# An antibody Fv against a LytTR family protein from Cohnella

The starting design was an antibody Fv seated against strands and loops of its target, a LytTR family transcriptional regulator DNA-binding domain-containing protein from Cohnella. All structures and binding outcomes here were computed, and none came from an assay.

Target: MWLSVTRDQEGRSGLLNVSIEDVLYLESDFEKWVRVHTREEHFYIAGTLIYWTNAFQAAGHAFQKVDRNIVVHEPKIKRLDPVFAMAYFDCEIDKHAKKITLAQKYYKELVRKAGQHELTIMIAAAT

Starting design: VH: EVQLVESGGGLVKPGGSLKLSCAASGFTFSTELMSWVRQTPEKRLEWVAMIRPNSNDKYYPDSVKGRFTISRDNAKNTLYLQMSSLRSEDTAMYYCARLIYYVPFDYWGQGTLVTVSA VL: DIQMTQSPASQSASLGESVTITCLASQTIKNVLAWYQQKPGKSPQLLIYAASKLYDGVPSRFSGSGSGTKFSFKISSLQAEDFVSYYCQQGQTTTLTFGGGTKLEIK

This is the structural model for those sequences.
């Protein structure tokens, strides 16, 4: 299943397609743009985080709000940092790895899901 | 090339206030955990503030809590430290730094000197 | 808060020798420990993180080991530029703390 995106905020670059399976998270500034993040880059879509969250969930994709401006593709989370409540999308990370912040409530929920084997997540700061 | 450039240090009397700034370039500032770390005249390193990328969560040690406020402007790639009720023990070189995975500081600025003296 | 006790406070050595610096944590910090070098008049520079992982571009003569509460930092085959100060830092809690530092001096 595909998502139509642009490379710029205003759509002047034209449309291209991204697989929903490659989408890690959505990010918003609450005013003008929604960014669609993949592993290597980001793109833009029109609309709101609420609209896209509802649309993805209705289509059976596990997208969840995890902070004010972040909606994550939950199965893509592979690692949590318990000290500052950050999530990463790979078990091995470097200084370029994409990451998101988690509200405290959602951090606790992800830990619970990992403990119940609903998600496969490594807790960071442990070797 | 990564650069962190601090400014706003100077001489201030006890009880006074200062606002420090840190201009960032050469990396995506808006996604990074950013911190202030100070070095005292005795060469002790002390962490003084940390802020998450989305500006909602801020962390301080008890020694500065209630007196210092960290903030950021992601559109301007700038980190701030508002210091108030300054004391002589706050005299230090103040560094802007990036916190990365496994919780070290990999990028550091050159520092700005704050001197609190009567 | 987690106290980091770094020793020795100062150490003399000759070129080509090896030295070991120790940090003790007041409680377990697992492997969440970093080592920094600081040259006079400069900011600290990260050498080692996660107790034993070399940061990008750091020479292999620098190494770290340990877990839990006791950590060691070793410099093999000391070079002239290594006679500067070193610090450890823990990040296991949201209150980050540093060791007191070790100044390495040439004999």
């Amino acid at each position: 299943m595909w998502l139509s995106v642009t490379r710029d905020q205003e759509g002047r670059s034209g449309l291209l397609n991204v697989s929903i399976e490659d989408v890690l998270y959505l990010e918003s500034d609450f005013e003008k743009w929604v960014r669609v993040h993949t592993r290597e880059e980001h793109f833009y879509i029109a609309g709101t985080l609420i609209y896209w969250t509802n649309a993805f969930q209705a289509a059976g994709h596990a997208f969840q709000k995890v902070d004010r401006n972040i909606v994550v593709h939950e199965p893509k989370i592979k690692r949590l940092d318990p000290v500052f409540a950050m999530a990463y999308f790979d078990c091995e990370i470097d200084k370029h790895a994409k990451k998101i912040t988690l509200a405290q409530k959602y951090y606790k929920e992800l830990v619970r899901k990992a403990g119940q084997h609903e998600l496969t997540i490594m807790i960071a700061a442990a070797t | 090339e990564v650069q962190l450039v601090e400014s706003g240090g100077g001489l201030v009397k006890p009880g006074g206030s200062l606002k420090l700034s840190c201009a960032a370039s050469g990396f995506t500032f808006s996604t990074e955990l950013m911190s202030w770390v100070r070095q005292t005249p005795e060469k002790r390193l002390e962490w003084v503030a940390m802020i998450r990328p989305n500006s909602n969560d801020k962390y301080y040690p008890d020694s500065v809590k209630g007196r210092f406020t960290i903030s950021r402007d992601n559109a301007k790639n700038t980190l701030y430290l508002q210091m108030s009720s300054l004391r002589s023990e706050d005299t230090a070189m103040y560094y802007c730094a990036r916190l990365i995975y496994y919780v070290p500081f990999d990028y550091w600025g050159q520092g700005t000197l704050v001197t609190v003296s009567a | 808060d987690i106290q980091m006790t770094q020793s020795p406070a100062s150490q003399s050595a000759s070129l080509g020798e090896s030295v070991t610096i120790t940090c003790l944590a007041s409680q377990t910090i697992k492997n969440v420990l970093a080592w920094y070098q600081q040259k006079p008049g400069k900011s600290p520079q990260l050498l080692i993180y996660a107790a034993s992982k070399l940061y990008d571009g750091v020479p292999s003569r620098f190494s770290g080991s340990g877990s839990g509460t006791k950590f060691s930092f070793k410099i093999s085959s000391l070079q002239a530029e290594d006679f500067v100060s070193y610090y450890c830092q823990q990040g296991q809690t949201t209150t980050l703390t540093f060791g007191g530092g070790t100044k390495l001096e040439i004999k």

The prefixes H: and L: mark the binder's heavy and light chains, each numbered sequentially, and unprefixed residues belong to the target.

H:L33, H:M50, H:Y59, H:L99, H:V103 and L:T94 gathered around F84. H:R52 formed a salt bridge with D67 and hydrogen bonds to the backbone of F84 and L102, while H:E32 paired with K99 and L:D56 with K95. Each design was built from and compared with the reference, the best design up to that point.

## 1. L:Q92R

With L:Q92R present, the binder's predicted hold on the target stayed about the same. Glutamine and arginine alike only grazed V83 from CDR-L3, so the added charge found no partner. H:Y102 and L:N31 gained contact with A126, but the starting design remained the reference.

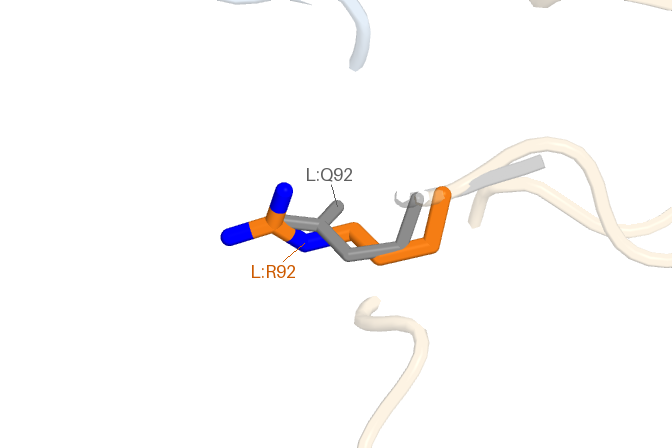
L:Q92R, with no target residue near enough to draw; close-ups show old side chains in gray, new ones in orange and target residues in blue. Each close-up shows one of several predicted models, with close polar atoms joined by dashes; the text follows the consensus of the predictions, so the two can differ.

## 2. H:E32Y and H:R52Y

Predicted binding after H:E32Y and H:R52Y was worse than that of the reference. The model could not place the variant reliably. Tyrosines could not reproduce the salt bridges to K99 and D67, a plausible cause, though neither mutation was isolated. Both were dropped.

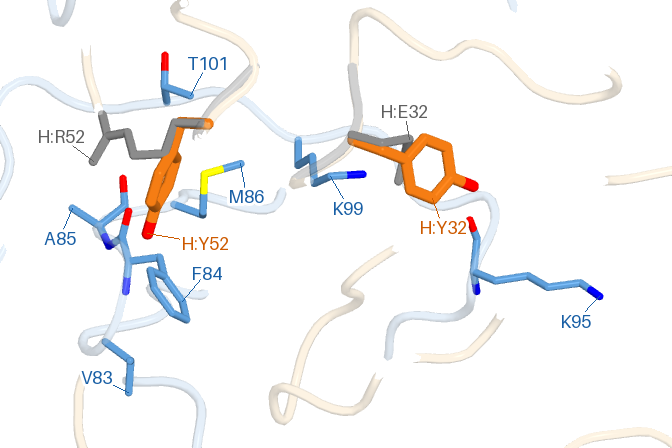
H:R52Y and H:E32Y laid onto the earlier pose, near F84, M86, K99 and T101.

## 3. H:Y101W and H:V103L

The computed consequence of H:Y101W with H:V103L was weakened binding. In CDR-H3, H:Y101 had rested against I93 and D94, and H:V103 against F84. Either larger side chain may have fitted poorly, but the variant's pose was too uncertain to tell. The reference stood.

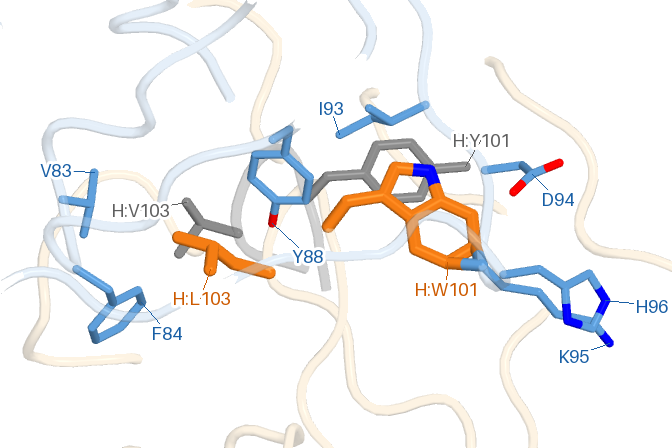
H:Y101W and H:V103L near F84, I93 and D94.

## 4. H:S30Y

Per the model, binding after H:S30Y moved sharply upward. The CDR-H1 serine had made no lasting contact, whereas tyrosine lay against E27 and hydrogen-bonded to both E27 and R35. Its length probably brought a hydroxyl, able to donate and accept hydrogen bonds, within reach of these oppositely charged residues. H:R52 also gained a bond to the A85 backbone. This design became the reference.

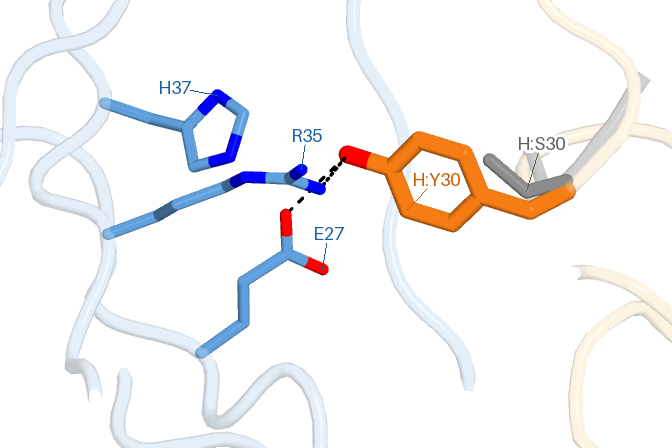
H:S30Y near E27, R35 and H37.

## 5. H:V103R and L:K30L

The variant with H:V103R and L:K30L was predicted to bind far more tightly than the reference. Arginine kept valine's contact with F84, added V83 and formed a salt bridge with D81. Its aliphatic stem and charged tip seemed well suited to a hydrophobic patch bordered by an acid.

H:Y101 gained R79 while leaving D94 and K95, and H:T31 lost a backbone hydrogen bond to K99. Position L:30 engaged the target with neither side chain, but its share of the gain was not isolated. Both mutations were carried forward.

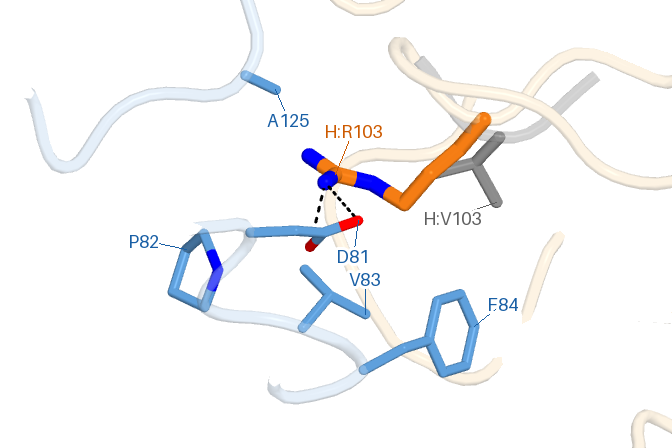
H:V103R near D81, V83 and F84.

## 6. H:Y30S

Carrying H:Y30S, the binder was impaired in predicted binding. Returning to serine removed the hydrogen bonds to E27 and R35, and H:L33 lost contact with K99. The tyrosine therefore appeared to matter alongside H:R103 too, and it was retained.

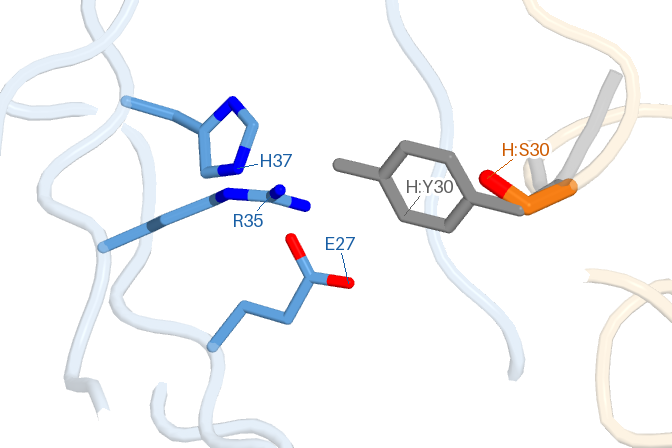
H:Y30S near E27, R35 and H37.

## 7. H:Y102L, H:F105Y and L:L30I

With H:Y102L, H:F105Y and L:L30I present, the modelled hold on the target tightened. H:Y102 had lain against A125 and A126, while leucine only brushed A124 and A125. In CDR-L1, L:I30 reached A126, which L:L30 had not. Position H:105 stayed out of contact, and H:L33 lost K99.

Aliphatic side chains may have suited the target's alanine-rich tail, but these contacts did not clearly explain the gain. All three mutations entered the new reference.

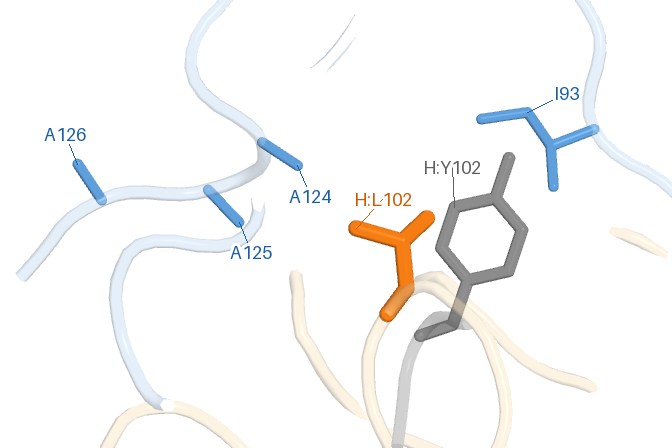
H:Y102L near I93, A124, A125 and A126.

## 8. H:Y30F

Predicted binding after H:Y30F was far worse than that of the reference. Phenylalanine leaned against R35 and H37 but could not form tyrosine's hydrogen bonds to E27 and R35. Since only the hydroxyl had been removed, the ring alone appeared insufficient. Tyrosine stayed.

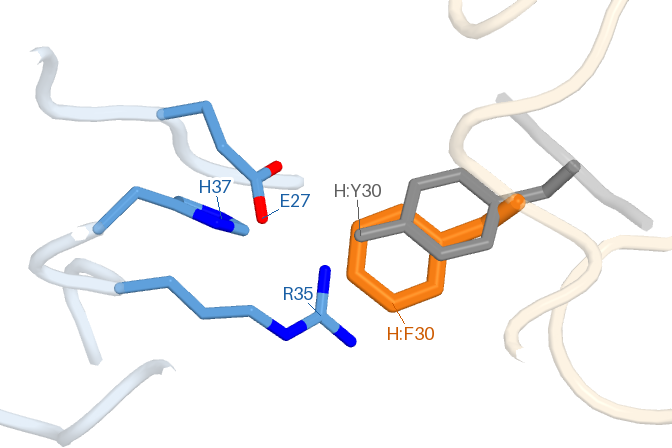
H:Y30F near E27, R35 and H37.

## 9. H:Y59M, L:D56W and L:Q92Y

The computed consequence of H:Y59M, L:D56W and L:Q92Y was greatly weakened binding. Methionine preserved the contact with F84, and tryptophan settled against K95, which aspartate by then only skimmed. L:Y92 lay along A125 to T127, with a hydrogen bond between its backbone and that of T127.

However, L:T94 lost V83 and F84, L:Y55 lost K95, and H:R98 came close to the like-charged K99. Gains at the rim may have disturbed more valuable contacts. None of the mutations was kept.

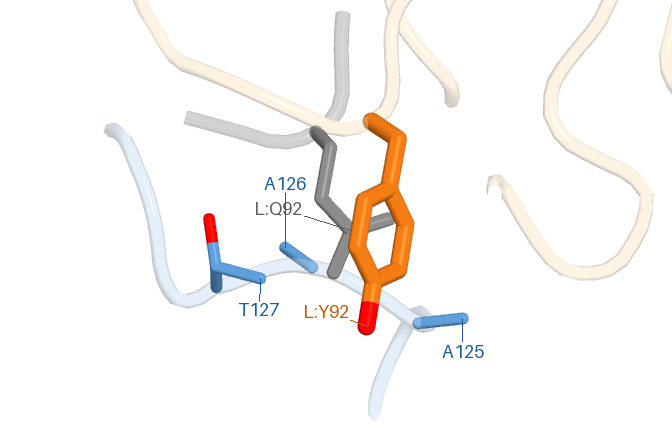
L:Q92Y near A125, A126 and T127.

## 10. H:R52S, H:N56T and H:L99F

Per the model, binding after H:R52S, H:N56T and H:L99F moved steeply downward. No dependable pose emerged. H:R52 had bonded to the backbone of F84, A85 and L102, H:L99 had touched F84, and H:N56 had lacked a regular partner. Serine was probably too short to replace arginine, though phenylalanine might also have crowded F84. The reference was unchanged.

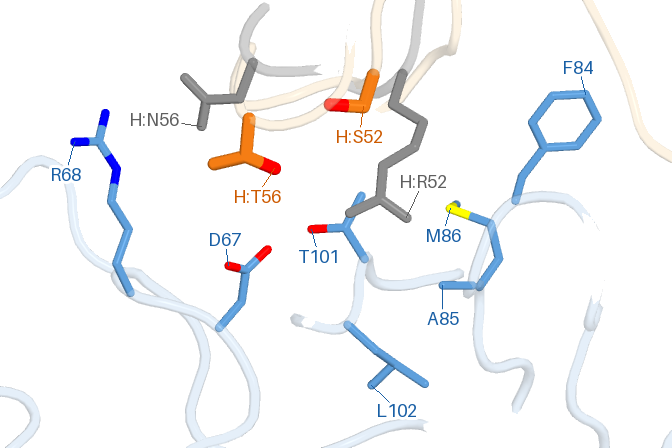
H:R52S and H:N56T near D67, F84, A85, T101 and L102.

## 11. H:N54S, H:Y59L and H:R98V

The variant with H:N54S, H:Y59L and H:R98V was predicted to bind far less tightly than the reference. H:N54 had lightly touched N69 and T101, H:Y59 had flanked F84, and H:R98 had hydrogen-bonded to the K95 backbone. Valine's side chain could make no such bond, but the pose was uncertain and the cause unresolved. The design was discarded.

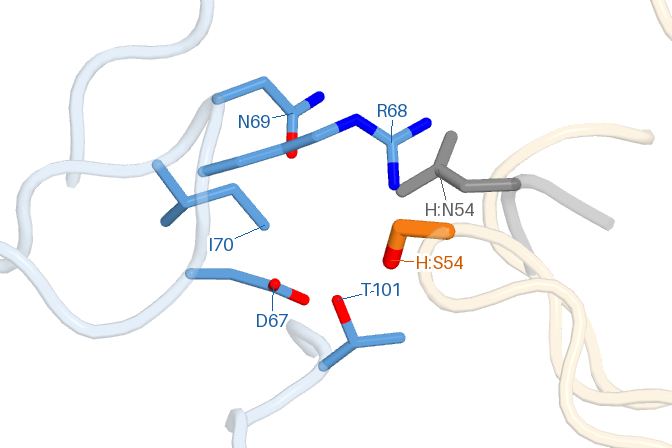
H:N54S laid onto the earlier pose, near D67, N69 and T101.

## 12. H:R52I

Carrying H:R52I, the binder was severely impaired in predicted binding. Isoleucine made only glancing contact with F84 and T101, giving up arginine's hydrogen bonds to the backbone of F84, A85 and L102. H:P53 lost M86 and H:R98 lost its bond to K95, while new contacts with K95, K99 and A126 did not compensate. This single mutation suggested that the site needed a long hydrogen-bond donor, and arginine remained.

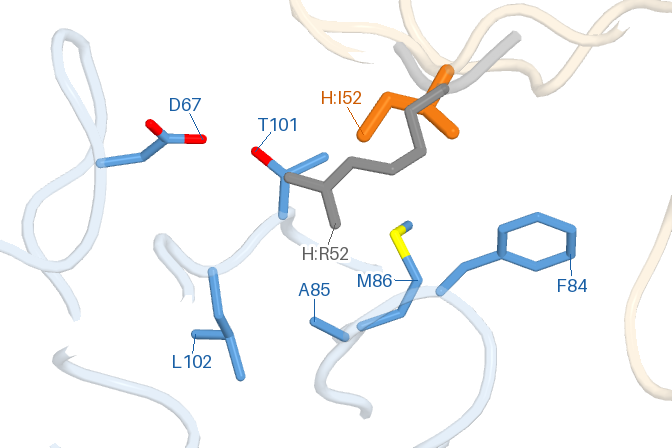
H:R52I near F84, A85, T101 and L102.

## 13. H:Y30T, H:L102I and L:V32I

With H:Y30T, H:L102I and L:V32I present, the predicted hold loosened greatly. Threonine had a hydroxyl but, like serine, apparently lacked the reach for E27 and R35. H:I102 still brushed A125, L:I32 touched it as valine had, and H:Y101 lost R79. Losing the tyrosine was the likeliest cause, though the other mutations may have contributed. The reference stood.

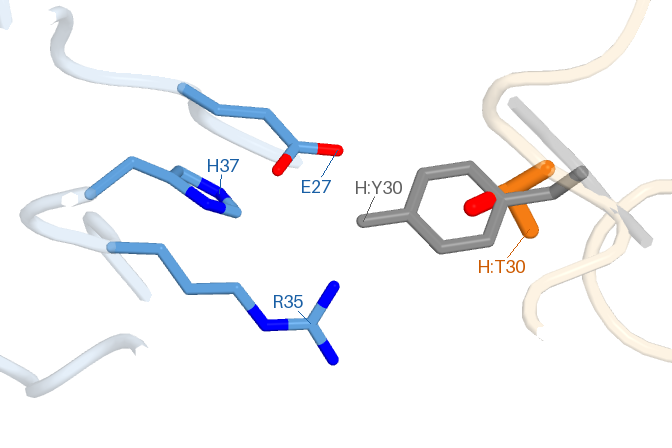
H:Y30T near E27, R35 and H37.

## 14. H:N54D and L:D56L

Predicted binding after H:N54D and L:D56L was worse than that of the reference. In place of asparagine's light contact with N69 and T101, aspartate put a negative charge near D67, probably causing repulsion. Leucine gave up the faint contact with K95. H:R52 also lost its bond to L102, L:Y55 left K95, and H:R98 approached the positive K99. Neither mutation was adopted.

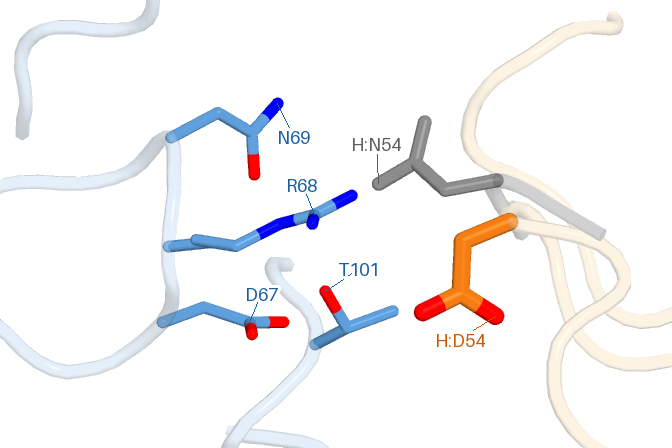
H:N54D near D67, N69 and T101.

## 15. H:R52P and L:Y55H

The computed consequence of H:R52P with L:Y55H was much weaker binding. Proline still touched T101 but could donate no hydrogen bonds to the target's backbone, and histidine lost tyrosine's contact with K95. H:L33 also parted from F84, and H:Y30 lost its bond to E27. The result fitted the other replacements of H:R52, though the histidine may have shared responsibility. Both were dropped.

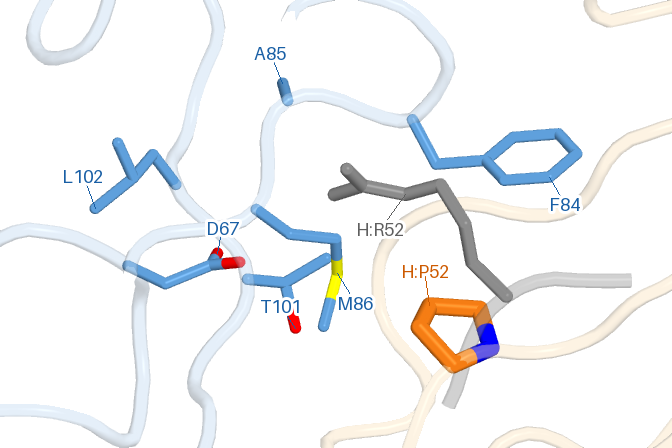
H:R52P near F84, A85, T101 and L102.

## The final design and what the target favored

Design 7 was the best overall, with a confidently modelled interface and far better predicted binding than the start. Its net mutations were H:S30Y, H:Y102L, H:V103R, H:F105Y and L:K30I.

Final design: VH: EVQLVESGGGLVKPGGSLKLSCAASGFTFYTELMSWVRQTPEKRLEWVAMIRPNSNDKYYPDSVKGRFTISRDNAKNTLYLQMSSLRSEDTAMYYCARLIYLRPYDYWGQGTLVTVSA VL: DIQMTQSPASQSASLGESVTITCLASQTIINVLAWYQQKPGKSPQLLIYAASKLYDGVPSRFSGSGSGTKFSFKISSLQAEDFVSYYCQQGQTTTLTFGGGTKLEIK

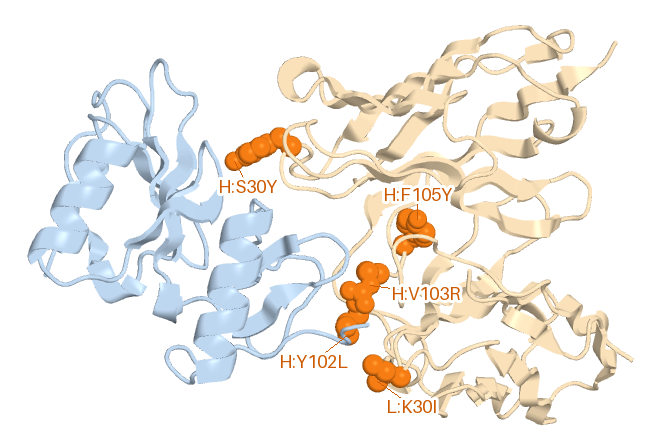
The whole final complex, with the target in pale blue, the binder in pale orange and side chains differing from the start as orange spheres.

The predictions most clearly favored tyrosine at H:30, placing a hydroxyl between E27 and R35, and arginine at H:52, bonding to the backbone of F84, A85 and L102. Single mutations supported both.

The favored interface also enclosed F84 with the nonpolar surfaces of H:L33, H:M50, H:Y59, H:L99 and L:T94. With support only from combined mutations, it had arginine at H:103 for D81 and aliphatic residues at H:102 and L:30 beside the alanine-rich tail. H:E32 at K99, H:Y101 at R79, Y88 and I93, and H:R98 and L:Y55 at K95 completed the rim.

The predictions disfavored a short or hydroxyl-free side chain at H:30 and every tested replacement of H:R52. More tentatively, they argued against an acid at H:54 near D67, and against bulky rim residues gained at the expense of contacts around F84.